# Nanobody swaps against a phosphotransferase system IIB component

The chemical problem at this site is how to grip a surface that offers little for a hydrophobic side chain to sink into. The target is a phosphotransferase system IIB component from Bacillota, possibly a single domain of it. The site is largely polar and acidic, with glutamates and an asparagine on a helix, aspartates in the flanking loops and a strand with an exposed backbone edge. Covering such groups strips them of water, so a binder has to supply hydrogen-bond partners as well as a matching shape.

Target sequence: MRQSVGQIVQAVGGKENIIAATHCVTRLRFALKDEGKVDKEALENIDIVKGSFSVNGQFQVVIGQGLVDKVYNEMVEMTGIGRATKQDIKDAAEKN

Starting nanobody (VHH): QVQLVESGGGSVQAGGSLRLSCAASGSTFRISPMGWYRQAPGKQRELVAAITKRGTTNYADFVKGRFTISRDNAKNTVYLQMNSLKPEDTAVYYCKAKQRPRDEPYLLRSYWGQGTQVTVSS

Residues are numbered sequentially along each chain, without an antibody numbering scheme. Every structure and every verdict on binding here comes from computation, with no experiment behind it.

In the starting model, the nanobody's CDR1 and CDR2 meet the target helix carrying E41, E44 and N45, while framework residues Y37 and L47 cover the target's D47. CDR3 runs along the strand from target K50 to F53, and the nanobody's K98 donates hydrogen bonds to the backbone of target E44, I46 and V49. Each mutant is made from, and compared with, the best design so far, called the template.

## S32V

Predicted affinity decreases sharply with S32V in CDR1. The template's serine hydrogen-bonds to target E41, whereas the mutant cannot be placed on the target with confidence. Valine removes the hydroxyl and adds a branched hydrocarbon beside a carboxylate, which is plausibly a poor trade. The template keeps S32.

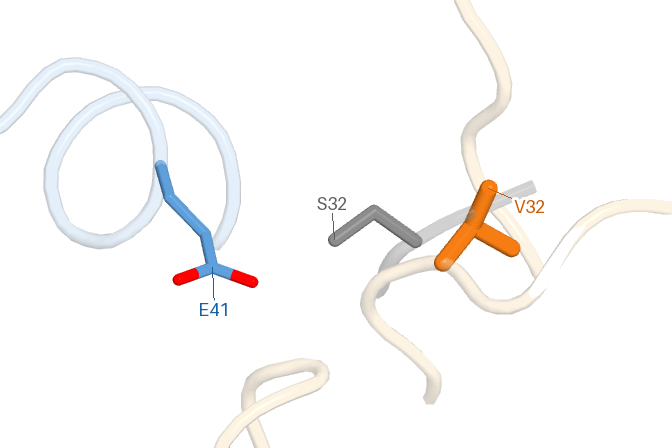
S32V beside target E41, with the old side chain in gray, the new one in orange and target residues in blue. Only one of the repeated predictions is pictured each time, with dashes for its possible hydrogen bonds; the discussion ignores those that don't recur across predictions.

## Y106F and L108G

This pair of CDR3 swaps ranks far lower than the template. Nanobody Y106 pairs backbone to backbone with target S52 and rests against F53. L108 pairs likewise with target K50, and its side chain lies against E44 and K50. The mutant, which yields no reliable complex, lacks both the tyrosine hydroxyl and the whole leucine side chain. Glycine may also loosen the paired segment, but the two effects cannot be separated. Neither swap is kept.

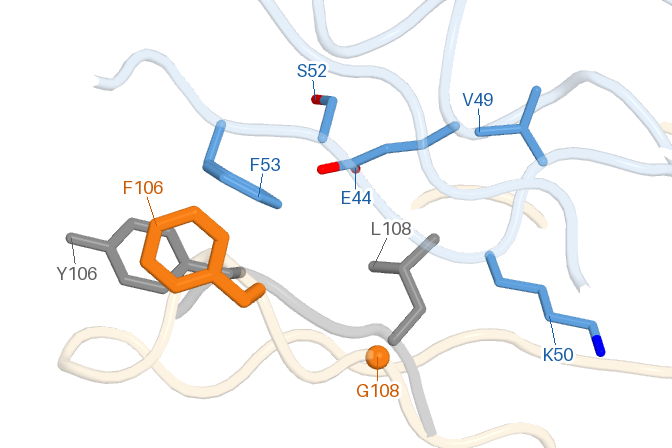
Y106F and L108G laid onto the earlier design's pose, with target E44, V49, K50, S52 and F53.

## L107M

With L107M in CDR3, predicted affinity is essentially unchanged. Methionine touches target V62 just as leucine does, suggesting that either flexible hydrophobic chain can serve this small nonpolar patch. A backbone hydrogen bond also appears between nanobody D61 and target Q3, without lifting the ranking. L107 stays.

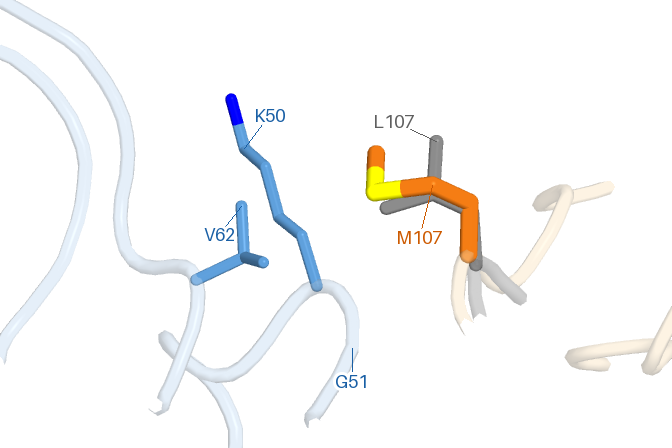
L107M near target K50, G51 and V62.

## L108V

Changing CDR3's L108 to valine, this time alone, brings a large decrease in predicted affinity. Leucine's contacts with target E44 and K50 give way to an uncertain binding mode. Valine is still hydrophobic, but it is shorter and branches closer to the backbone, so it may fail to reach across the hydrocarbon stems of those two charged residues. The template is retained.

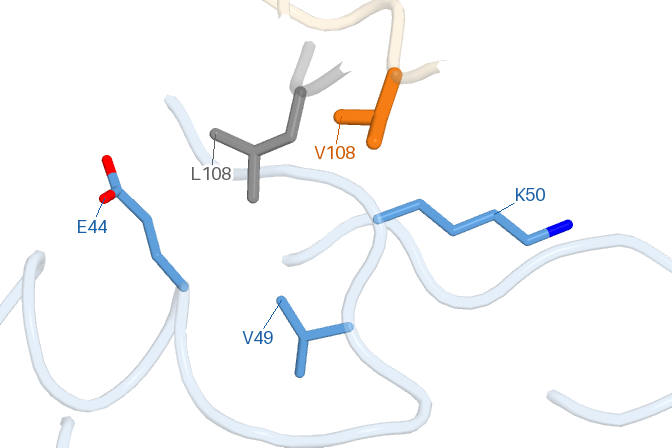
L108V among target E44, V49 and K50.

## I51P

The CDR2 mutant I51P ranks far lower. Isoleucine only grazes target N45, so lost contact hardly explains why the modelled complex becomes unreliable. Proline has no backbone NH and restricts the chain's geometry. It probably disturbs the segment that presents the neighbouring nanobody T52 to target E41 and N45. The swap is dropped.

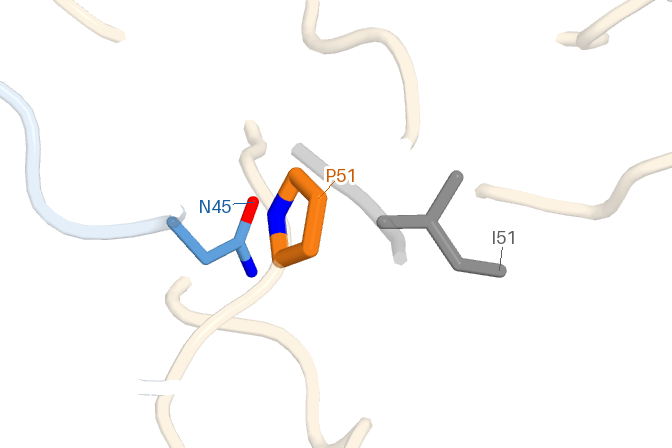
I51P laid onto the earlier design's pose, next to target N45.

## L108S

Serine at CDR3 position 108 causes a steep decrease in predicted affinity, and no dependable docking emerges. In principle it could keep leucine's backbone pairing with target K50, but it offers little surface to lay against E44 and K50. Together with the valine mutant, this suggests that the pairing needs support from a side chain of leucine's reach and shape. L108 remains.

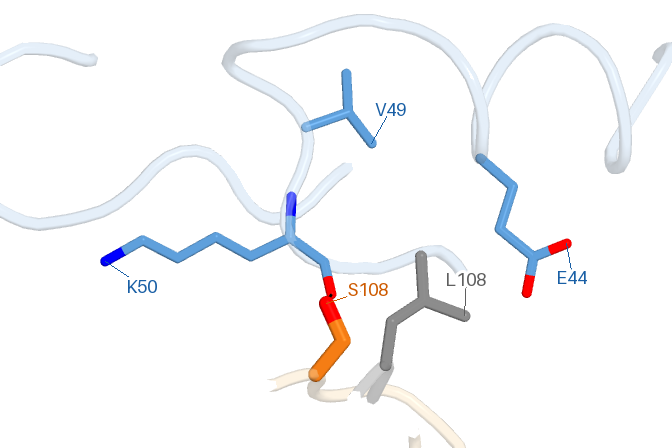
L108S with target E44, V49 and K50.

## S32Q

S32Q in CDR1 ranks lower than the template. The serine's hydrogen bond to target E41 disappears, and glutamine merely brushes E44. An amide can donate hydrogen bonds, but here it seems to sit on too long a chain to take the hydroxyl's place. Polarity alone is evidently not enough, and serine stays.

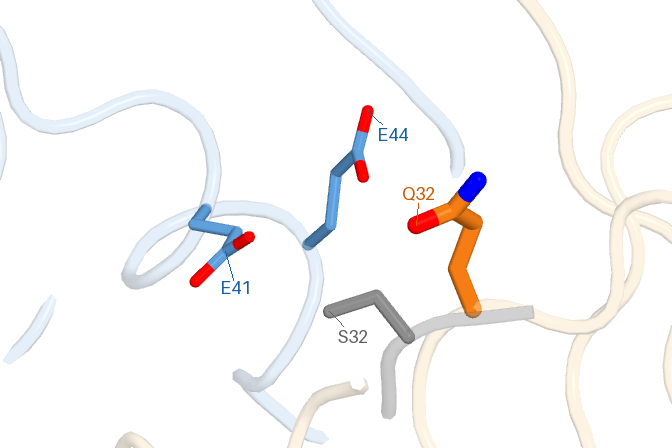
S32Q near target E41 and E44.

## P33V

Predicted affinity increases greatly when CDR1's P33 becomes valine. Both residues lie against target E44 and N45, and the mutant actually loses the salt bridge between nanobody R54 and target D39, so the contacts do not explain the gain. Valine may fit the helix surface more closely, or removing the proline ring may let the loop settle better. This mutant becomes the template.

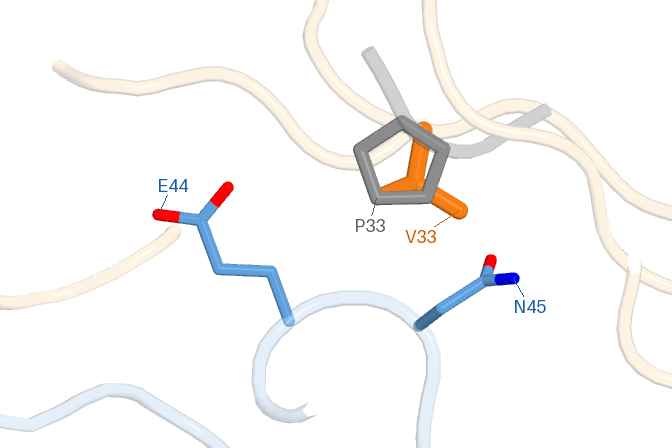
P33V against target E44 and N45.

## P101L

P101L in CDR3 ranks higher than the new template. Neither proline nor leucine makes lasting contact with the target, which points to an indirect effect. One possibility is that a less constrained backbone helps CDR3 present its other residues. The template now carries P33V and P101L.

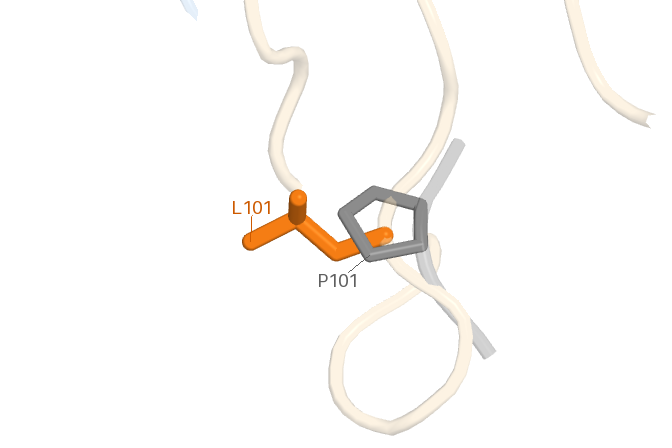
P101L, with no target residue close enough to be drawn.

## N58G and R100V

Combining N58G in CDR2 with R100V in CDR3 decreases predicted affinity severely. In the template, N58 hydrogen-bonds to target Q7 and to the backbone of N45, while R100 forms a salt bridge with target E44. Neither replacement has a side chain capable of these interactions, and the mutant finds no convincing position on the target. Either loss, or both, could be responsible. Both swaps are discarded.

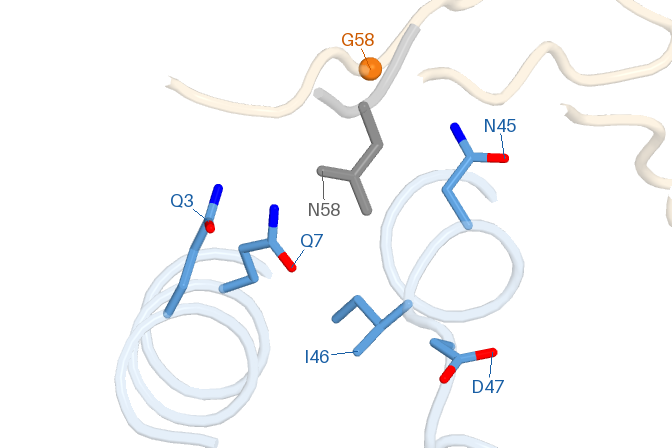
N58G with target Q3, Q7, N45, I46 and D47.

## Y106D and L108I

The CDR3 double mutant Y106D and L108I ranks far lower. Where the template pairs with target S52 and K50, the mutant's placement is in doubt. Aspartate removes the ring that meets target F53 and brings negative charge to an already acidic site. Isoleucine keeps leucine's size but branches near the backbone, as valine does. Both are plausible liabilities, though this mutant isolates neither, and the template stands.

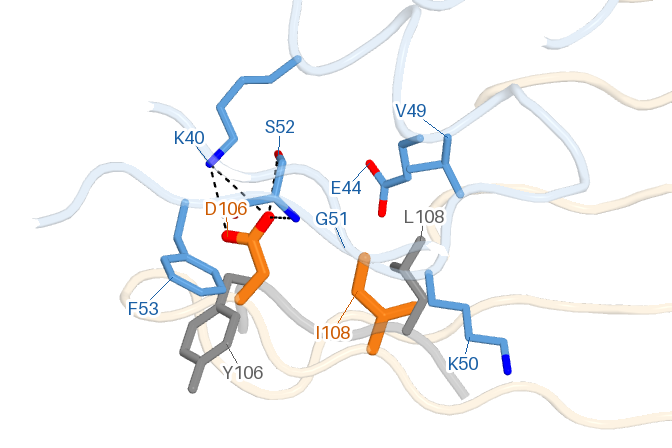
Y106D and L108I with target K40, E44 and the stretch from V49 to F53.

## R100Q

The ranking holds about level with R100Q in CDR3. Arginine's salt bridge to target E44 becomes a neutral hydrogen bond from glutamine. A long polar side chain that reaches the carboxylate therefore appears sufficient, even without a positive charge. As the swap brings no gain, R100 is kept.

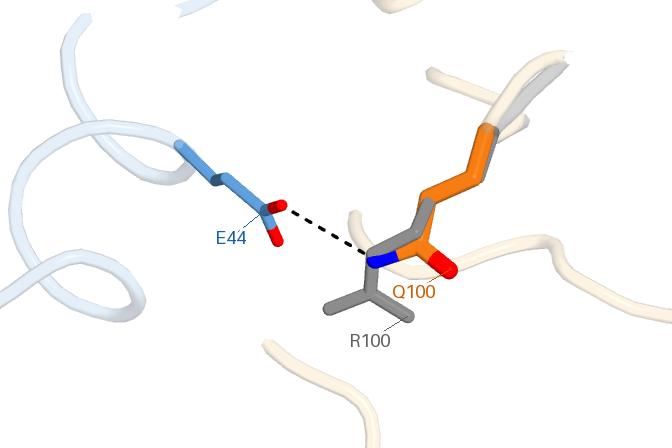
R100Q facing target E44.

## S32Y

A tyrosine at CDR1 position 32 produces a large decrease in predicted affinity. In the current template, S32 only skims target E44. Tyrosine makes no persistent contact of its own, and its neighbour V33 loses contact with E44, as though the ring displaces the loop. Valine, glutamine and tyrosine are all larger than serine and all rank lower, so small size may matter more here than the original hydrogen bond. S32 is retained.

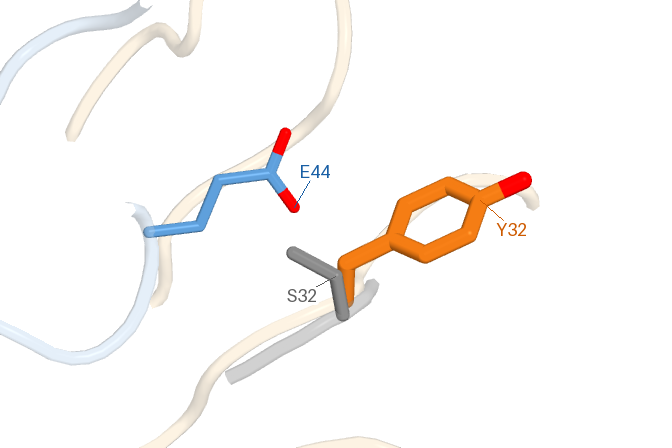
S32Y beside target E44.

## Y59L

Y59L in CDR2 leaves predicted affinity about where it was. This position hydrogen-bonds to target Q3 through its backbone, and leucine preserves that bond, which probably explains the tolerance. Nanobody D61, which engages Q3 in the current template, loses a hydrogen bond to it at no evident cost. The template keeps Y59.

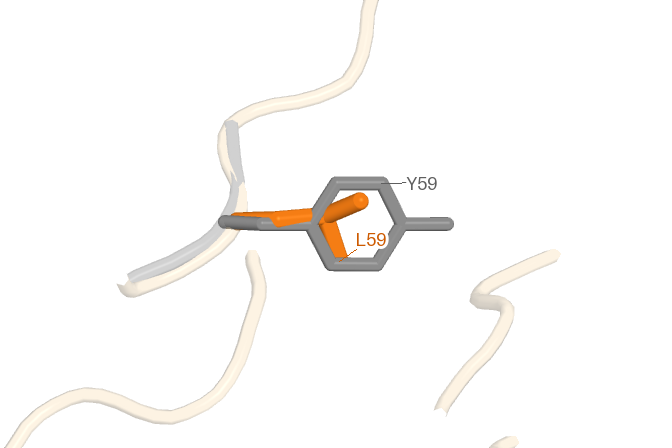
Y59L, with no target residue near enough to be shown.

## A50I and R100K

Together, A50I in CDR2 and R100K in CDR3 rank far lower. Isoleucine presses against target N45, which alanine scarcely reaches, and lysine maintains the salt bridge to target E44. Meanwhile, nanobody D61 loses its hydrogen bonds to target Q3. Since position 100 tolerates glutamine and the salt bridge survives, crowding by isoleucine is the likelier cause, although neither swap is tested alone. Neither is carried forward.

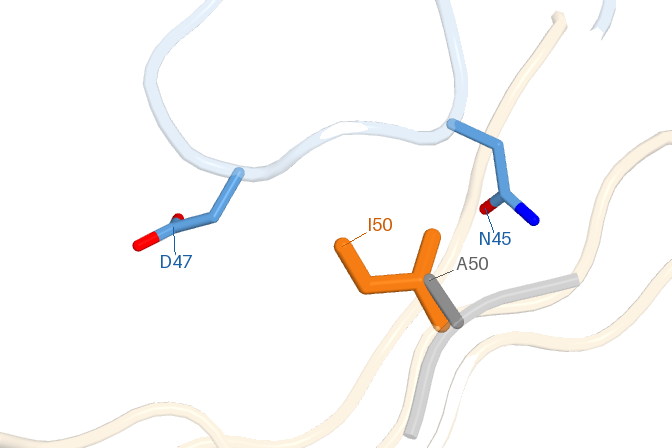
A50I near target N45 and D47.

## Y106L

Predicted affinity decreases with Y106L in CDR3. Leucine keeps the backbone pairing with target S52, but its side chain meets G51 where tyrosine meets F53. Nanobody P105 moves against F53 instead, and nanobody E104 gains a salt bridge with target K40. These new contacts do not make up the difference, suggesting that tyrosine's broad ring is the better partner for F53. Y106 stays.

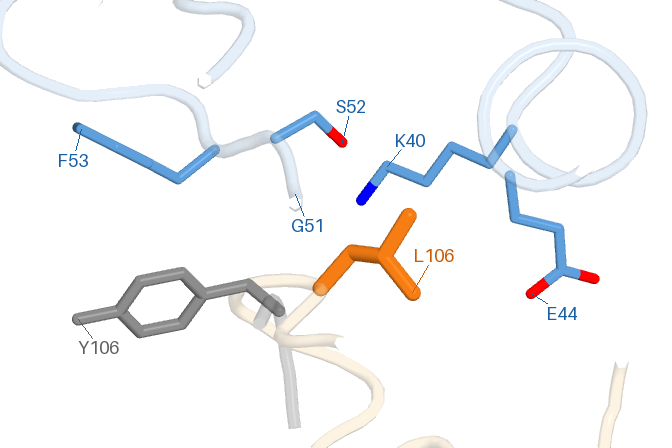
Y106L with target K40, E44, G51, S52 and F53.

## T56Q and E104M

The mutant with T56Q in CDR2 and E104M in CDR3 ranks higher. Glutamine preserves threonine's backbone hydrogen bond to target N45. Its longer side chain also lies along target E41 and A42 and hydrogen-bonds to the A42 backbone. Position 104 has no stable target contact before or after, although methionine removes a negative charge from a binder facing an acidic site. The new contacts make T56Q an attractive explanation, but the gain belongs to the pair, and both swaps are kept.

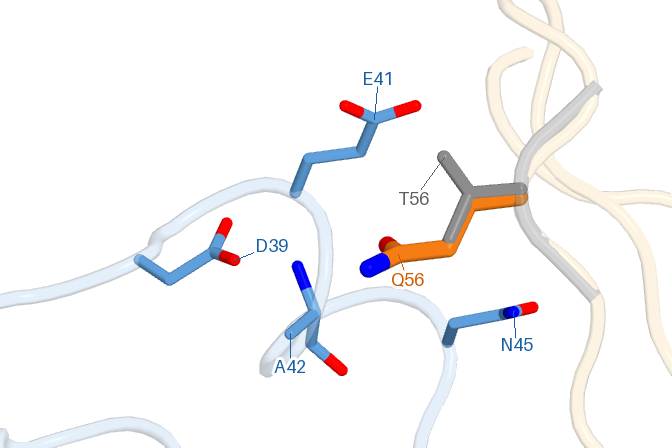
T56Q with target D39, E41, A42 and N45.

## The resulting design

The best design overall carries P33V, T56Q, P101L and E104M. It ranks far higher than the starting nanobody, and its interface is predicted with confidence.

Final sequence: QVQLVESGGGSVQAGGSLRLSCAASGSTFRISVMGWYRQAPGKQRELVAAITKRGQTNYADFVKGRFTISRDNAKNTVYLQMNSLKPEDTAVYYCKAKQRLRDMPYLLRSYWGQGTQVTVSS

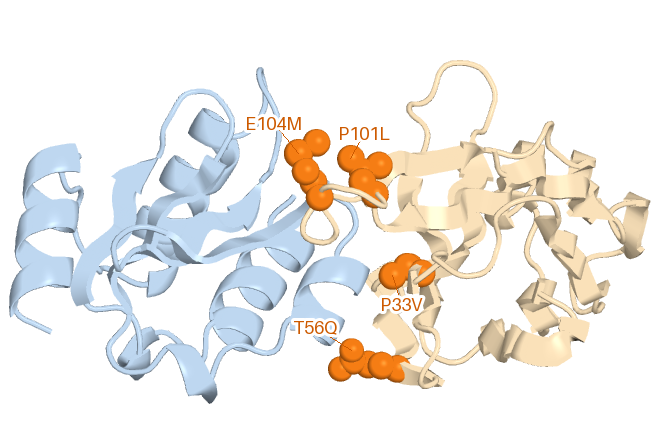
The whole final complex, with the target in pale blue, the nanobody in pale orange and the side chains that differ from the start as orange spheres.

## What this target wants

At the target's helix, the predictions favor compact side chains surrounded by hydrogen-bonding groups. Nanobody V33 fits against target E44 and N45, with a small serine beside it at position 32. Nanobody T52, R54 and Q56 cover target E41, and N58 links target Q7 with the N45 backbone. Position 100 can meet target E44 with either arginine or glutamine. Nanobody K98 bonds to the backbone of target E44, I46 and V49, while framework Y37 and L47 cover target D47. These last three nanobody residues are never varied, so their importance is inferred from the model alone.

Along the target's strand, the predictions favor backbone pairing supported by well-fitted side chains: nanobody L108 against target E44 and K50, and Y106 against target F53. There is more freedom at nanobody position 107, which accepts leucine or methionine, and at 59, which binds through its backbone. Away from direct contact, leucine is preferred to proline at 101.

The predictions argue against enlarging nanobody S32, shortening L108, replacing Y106 with leucine or putting proline at 51. Less certainly, they also disfavor adding bulk at position 50 and removing the polar side chains at 58 and 100 together.